Engineer: The target is a MafI family immunity protein from Actinomycetes. Its site spans helices and loops, mixing nonpolar and acidic residues.

Target sequence: MIRPEVADFTALGKLPSEDGEPDEALEEAVERAGALLDLIERPVTDEEAHALADCFGDDECFGVAWVLLHLIETAPHAREDQPEAARRWRDGLTSQYSRRRS

Starting nanobody: QLQLQESGPGLVKPSETLSLTCTVSGGSVRTWVYAWGWIRQPPGKGLEWIGHIYHSGSTEYNPSLENRVTISVDTSKNQFSLKLSSVTAADTAVYYCARFYRKTDEVTHRGQGTLVTVSS

Predicted starting complex, target first:
Amino acid sequence: MIRPEVADFTALGKLPSEDGEPDEALEEAVERAGALLDLIERPVTDEEAHALADCFGDDECFGVAWVLLHLIETAPHAREDQPEAARRWRDGLTSQYSRRRS
Amino acid sequence: QLQLQESGPGLVKPSETLSLTCTVSGGSVRTWVYAWGWIRQPPGKGLEWIGHIYHSGSTEYNPSLENRVTISVDTSKNQFSLKLSSVTAADTAVYYCARFYRKTDEVTHRGQGTLVTVSS
Repeated sequence: MIRPEVADFTALGKLPSEDGEPDEALEEAVERAGALLDLIERPVTDEEAHALADCFGDDECFGVAWVLLHLIETAPHAREDQPEAARRWRDGLTSQYSRRRS
Repeated sequence: QLQLQESGPGLVKPSETLSLTCTVSGGSVRTWVYAWGWIRQPPGKGLEWIGHIYHSGSTEYNPSLENRVTISVDTSKNQFSLKLSSVTAADTAVYYCARFYRKTDEVTHRGQGTLVTVSS
């Protein structure tokens, strides 16, 4: 149903924010999340995509959140049935991105 | 514990390609929080940022150099590299590999530097 490697990633909860101070705990949390994402073979199932979508945090998390989004997008019905949390994260990020870039 | 060591030829002929490698020990080039890159200091001048690469393969280059610069990463060897094409005497400098904090582009670690002279 959901592969163990997907469950291991989702067990971390929401991705940490990149806006904190760069300390050892933040670095370890981010690197662990990225390492667990790297273990997930593509494509994911639609069920896995919905579980993964719950893991978005408030920002890019040093790029980890983009890998998460692209992984979710490999699901068979990703275009027709994109998880709402993934869409909200992308929409919110696009607004932030425009302000930072201007 | 993290250490960065530059290696490569110290003498390069004009019009050829300068090629340097940075070997990382005490940490992994496969990192999300940091970027890896190069800075240089021509004799008697200030530091100049060349560019950096993220583990994803995405790069950012100094606009003044971007047409001549390629930075790459080899995770299997825990190394990253610089290629600077079509060199002239103006490219003579001490070259440093460095680790940058991704959010601020602040240098967190730097190698000892290696002098590269462009000369006939």

Analyst: Every structure and outcome here is computed, with no laboratory measurement behind it. Numbering runs sequentially along each chain. Substitutions are always in the binder, and each mutant is compared with the parent, the best design so far.

Engineer: In CDR1, Val33 rests against the target's Glu27, Val30 and Phe62, with a backbone hydrogen bond to Glu31. What does V33F do?

Analyst: Computed binding goes up, and this becomes the parent. The ring keeps those contacts and adds target Pro22 and Leu26, though binder Trp32 loses Val30. The larger side chain probably fills this nonpolar patch more completely.

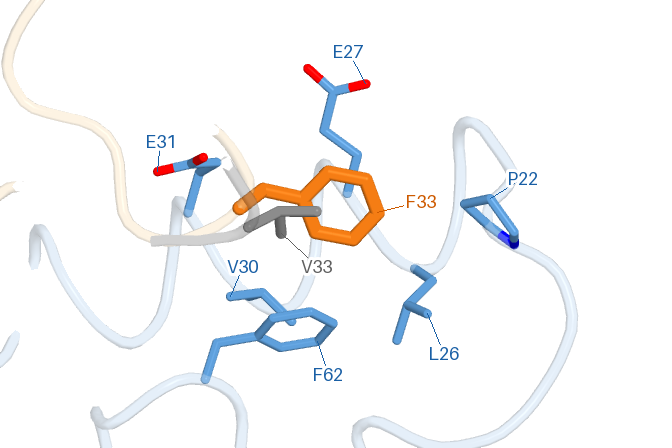
V33F beside target Pro22, Leu26 and Phe62, with the old side chain gray, the new one orange and target residues blue. Throughout, dashed lines are the polar contacts of just the one model drawn; only those that persist from model to model count as bonds in the text.

Engineer: Binder Trp32 contacts target Glu31, Gly34, Gly63, Val64 and Val67, while Arg102 in CDR3 touches target Phe62 and hydrogen-bonds to its backbone. What about W32D+R102V?

Analyst: That mutant is a far poorer predicted binder, with no reliable placement on the target. Burying a carboxylate and removing the arginine could both be costly, but their effects cannot be separated.

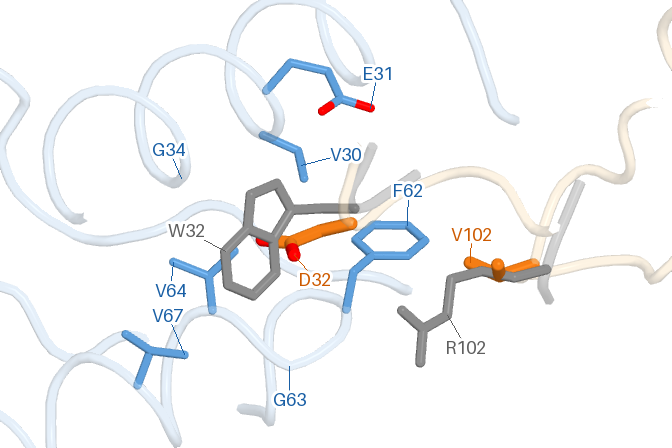
W32D+R102V overlaid on the parent's pose, near target Phe62, Val64 and Val67.

Engineer: Binder Thr31 hydrogen-bonds to target Glu31, and Lys103 in CDR3 lies against target Glu18 and Phe62. How does T31H+K103N fare?

Analyst: It is less likely to bind, by the model. His31 hydrogen-bonds to target Glu27 and Glu31, and Asn103 to the backbone of Glu18 and Gly20. Binder Thr104 gains target Pro22, while binder Tyr101 loses Phe62. These contacts do not readily explain the decline.

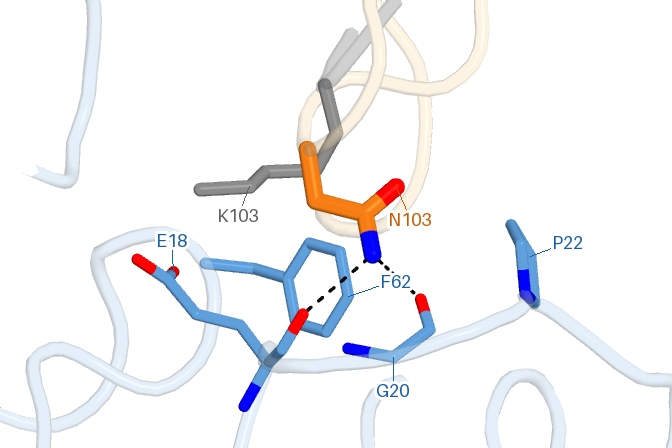
K103N with target Glu18, Gly20, Pro22 and Phe62.

Engineer: And T31F alone, replacing that same partner of target Glu31?

Analyst: The predicted effect is negative. Phe31 only grazes Glu31. Binder Arg30 shifts its salt bridge from target Asp38 to Glu27, and binder His55 bonds to Asp38. Losing threonine's hydrogen bond may matter, as may the rearrangement around a bulkier residue.

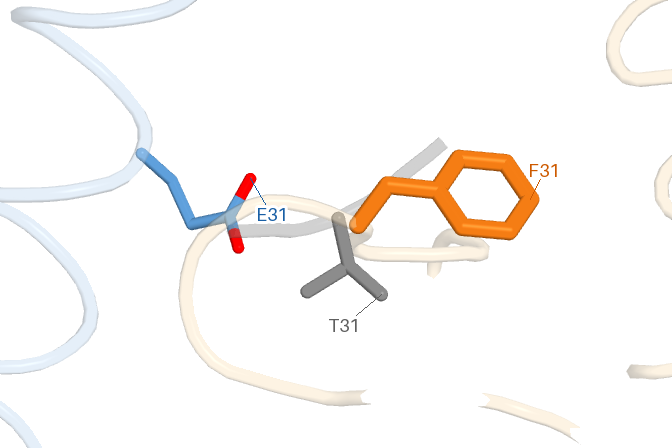
T31F next to target Glu31.

Engineer: Tyr34 in CDR1 leans on target Glu27 and hydrogen-bonds to it. What happens with Y34N?

Analyst: Computed binding goes down sharply. Asn34 retains a hydrogen bond to Glu27 but loses the packing, which suggests that the ring supplies much of tyrosine's value.

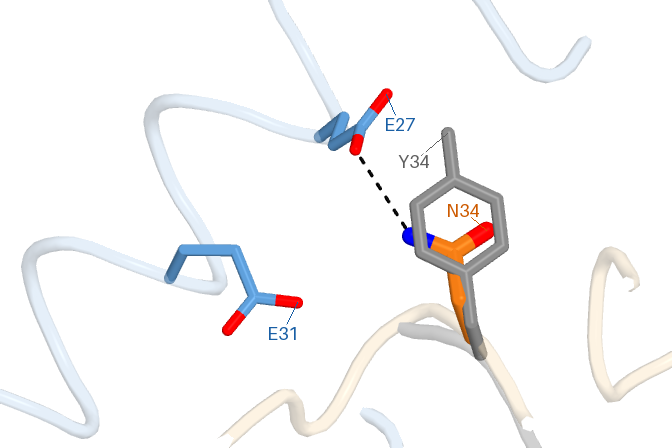
Y34N with target Glu27 and Glu31.

Engineer: Binder Phe33 sits among target Pro22, Leu26, Glu27, Val30 and Phe62. What follows from F33S?

Analyst: It is predicted to destabilize the complex greatly, and no dependable pose emerges. Small, polar serine presumably cannot cover that patch.

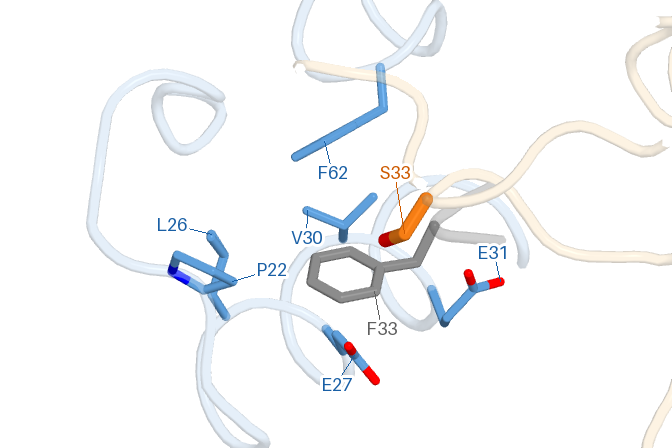
F33S among target Pro22, Leu26, Val30 and Phe62.

Engineer: And F33G, taking the side chain away from those same neighbors?

Analyst: By the model, this mutant is far less likely to bind, and its placement is uncertain. Glycine offers no side chain to pack and may also loosen the loop.

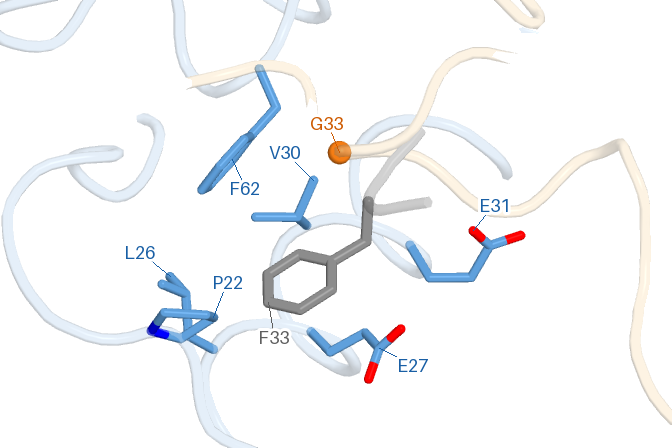
F33G among target Pro22, Leu26, Val30 and Phe62.

Engineer: Binder Trp32 covers target Glu31, Gly34, Gly63, Val64 and Val67. How does W32F compare?

Analyst: It is a better predicted binder and the new parent. Phe32 keeps the backbone hydrogen bond to Glu31 and the glycine and valine contacts, trading packing against Glu31 for target Phe62. Glycines leave room for a flat ring, and the smaller one may fit more comfortably.

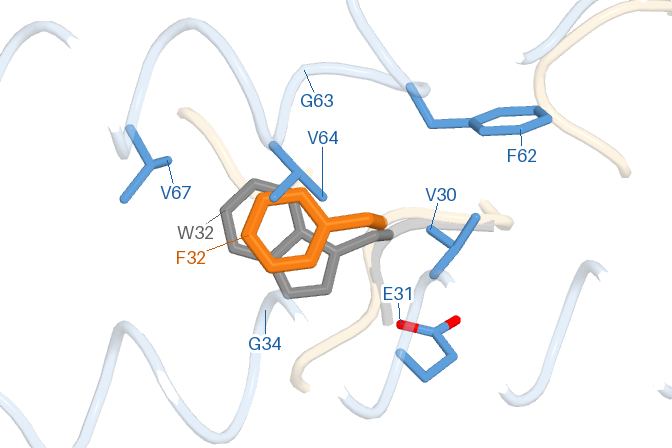
W32F against target Gly34, Phe62, Gly63, Val64 and Val67.

Engineer: Binder Lys103 now forms a salt bridge with target Glu18 and touches Phe62. What does K103N do by itself?

Analyst: The predicted effect is strongly negative. Asn103 hardly reaches either residue, and binder Tyr101 loses Phe62. The salt bridge seems to be given up with nothing in return.

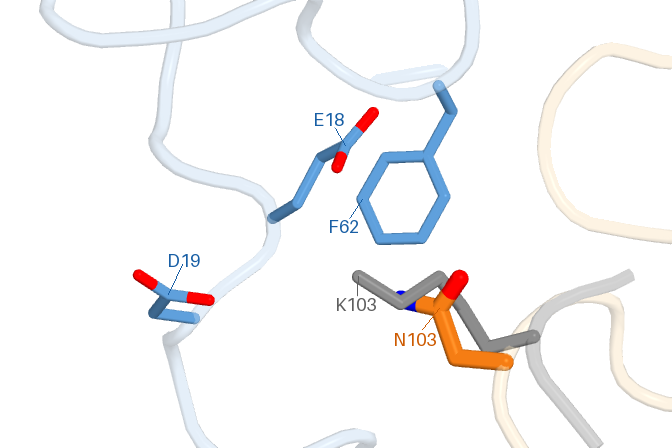
K103N near target Glu18, Asp19 and Phe62.

Engineer: What if K103Y replaces that lysine beside target Glu18 and Phe62?

Analyst: Computed binding falls steeply, leaving no trustworthy pose. Tyrosine cannot form the salt bridge, and its ring may be hard to accommodate.

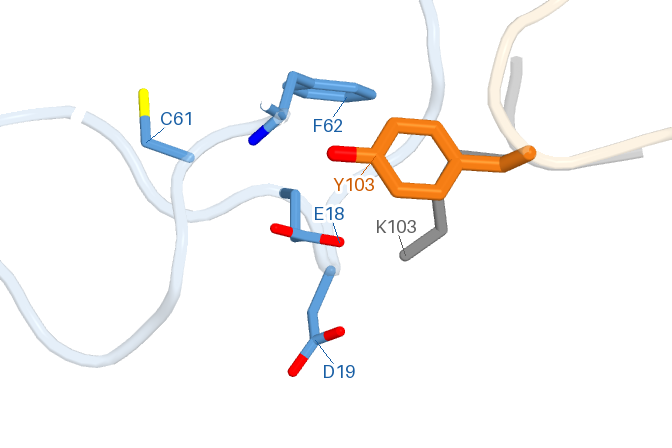
K103Y overlaid on the parent's pose, near target Glu18, Asp19 and Phe62.

Engineer: K103N+D105G changes the same lysine along with binder Asp105, which has no lasting target contact. What is the result?

Analyst: The pair is predicted to stabilize the complex, and both substitutions are carried forward. Asn103 hydrogen-bonds to the backbone of target Glu18 and Gly20 and touches Glu18 and Phe62. Binder Thr104 gains target Pro22, although Tyr101 loses target Phe62 and binder Glu106 comes near target Glu21.

Since K103N alone fares badly on the same parent, D105G makes the difference in this pairing. Glycine may let the loop settle, or removing a negative charge may help near an acidic surface. Its effect without K103N is unknown.

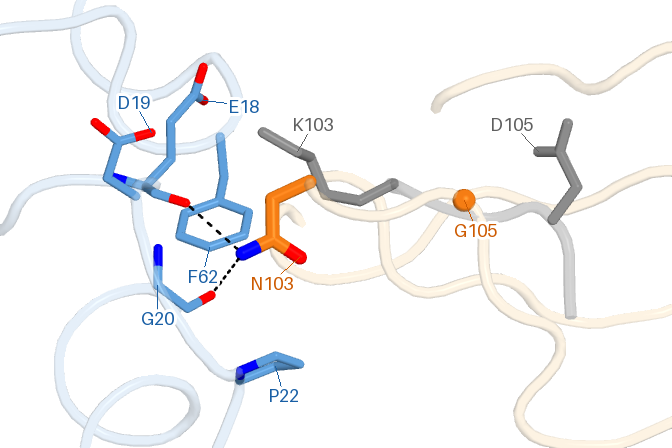
K103N+D105G with target Glu18, Gly20, Pro22 and Phe62.

Engineer: With binder Glu106 close to the like charge of target Glu21, what does E106R do?

Analyst: Computed binding is essentially unchanged, so the parent stays. Arg106 does form a salt bridge with Glu21, but perhaps water screens this pair enough that its charges matter little.

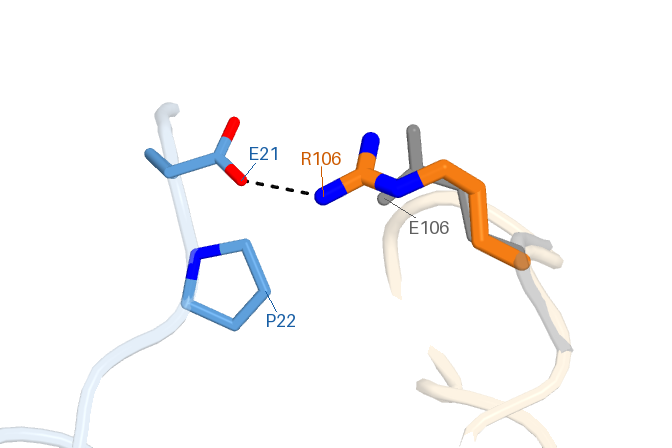
E106R beside target Glu21 and Pro22.

Engineer: Ser56 in CDR2 makes no consistent contact with the target. What about S56I?

Analyst: The predicted effect is neutral, and the substitution is not kept. Ile56 makes no consistent contact either, which probably explains it.

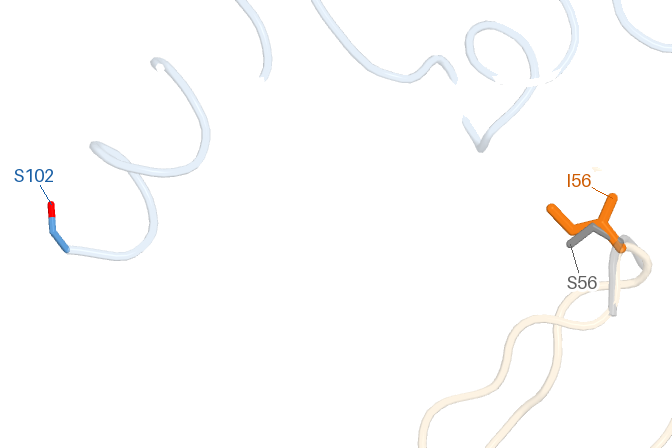
S56I with the target's Ser102.

Engineer: Binder Tyr34 still packs and hydrogen-bonds with target Glu27. How does Y34A fare?

Analyst: It is a much poorer predicted binder, and the model cannot place it reliably. Alanine lacks both ring and hydroxyl, and together with Y34N this points to a need for the ring.

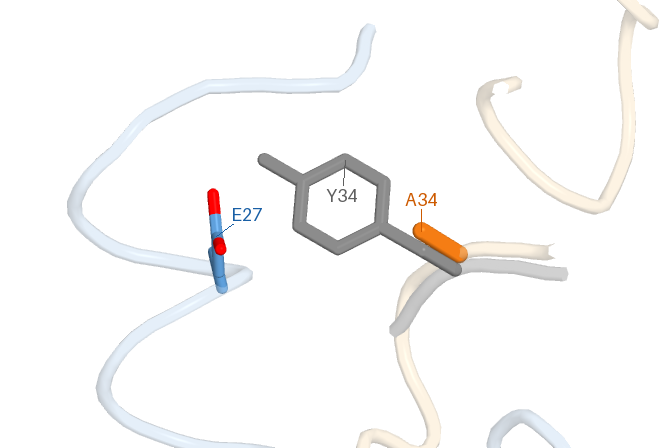
Y34A next to target Glu27.

Engineer: Binder Asn103 bonds to the backbone of target Glu18 and Gly20. What happens with N103D?

Analyst: Computed binding drops a long way. Asp103 keeps only the contact with target Phe62, and binder Thr104 loses target Pro22. Aspartate's side chain cannot donate hydrogen bonds as the amide does, and the acidic loop likely repels it.

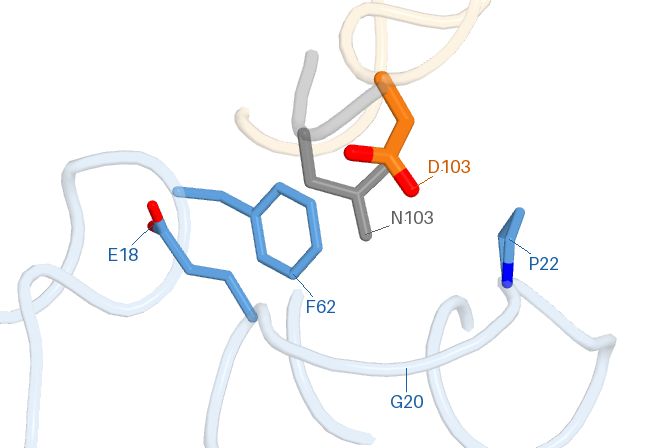
N103D with target Glu18, Gly20, Pro22 and Phe62.

Engineer: Binder Phe33 touches target Pro22, Leu26, Glu27, Val30, Glu31 and Phe62, while Ser58 in CDR2 has no stable contact. What of F33S+S58T?

Analyst: The model finds it much less likely to bind and gives no credible pose. The earlier F33S result suggests that losing the ring is enough, while the effect of S58T is unresolved.

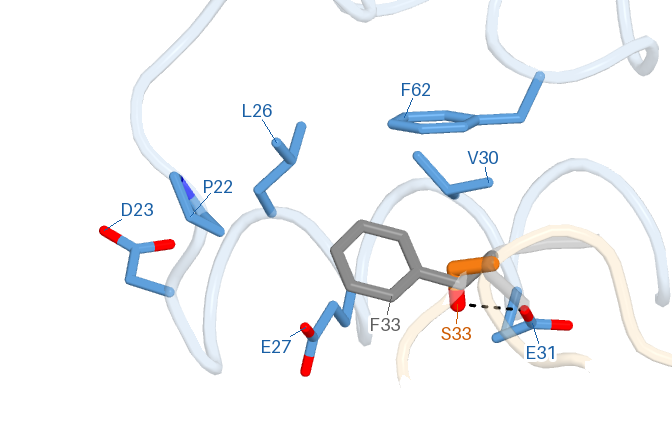
F33S with target Pro22, Leu26, Val30 and Phe62.

Engineer: Which design is best overall?

Analyst: It is V33F+W32F+K103N+D105G, a far better predicted binder than the start, with a confidently modelled interface.

Final sequence: QLQLQESGPGLVKPSETLSLTCTVSGGSVRTFFYAWGWIRQPPGKGLEWIGHIYHSGSTEYNPSLENRVTISVDTSKNQFSLKLSSVTAADTAVYYCARFYRNTGEVTHRGQGTLVTVSS

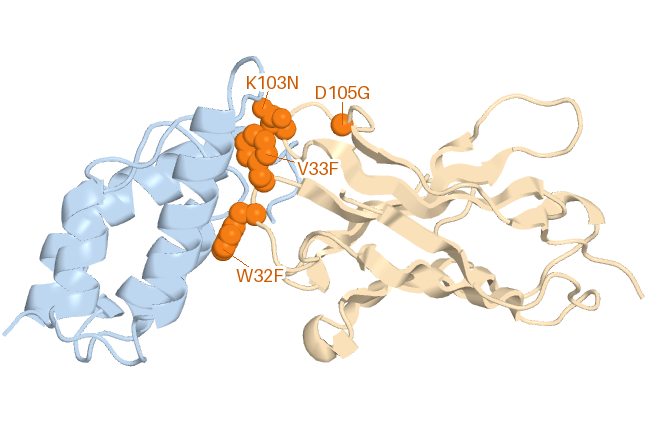
The final complex, with the target pale blue, the binder pale orange and the side chains that differ from the start as orange spheres.

Engineer: What does this target want from a binder?

Analyst: The predictions favor an aromatic run in CDR1: Phe32 over the target's glycines and valines, Phe33 in the patch around target Pro22, Leu26 and Phe62, and Tyr34 against target Glu27. Beside these, they favor small, hydrogen-bonding Thr31, while binder Arg30 pairs with target Asp38.

In CDR3, they favor Asn103 bonding to the target's loop backbone, provided Gly105 accompanies it. Binder Arg102 bonds to the backbone of target Phe62, though its own contribution is not isolated. The substitutions at binder positions 56 and 106 make little difference. The predictions argue against small side chains at 33 or 34, bulky rings at 31 or 103, and negative charge at 103 and possibly 32.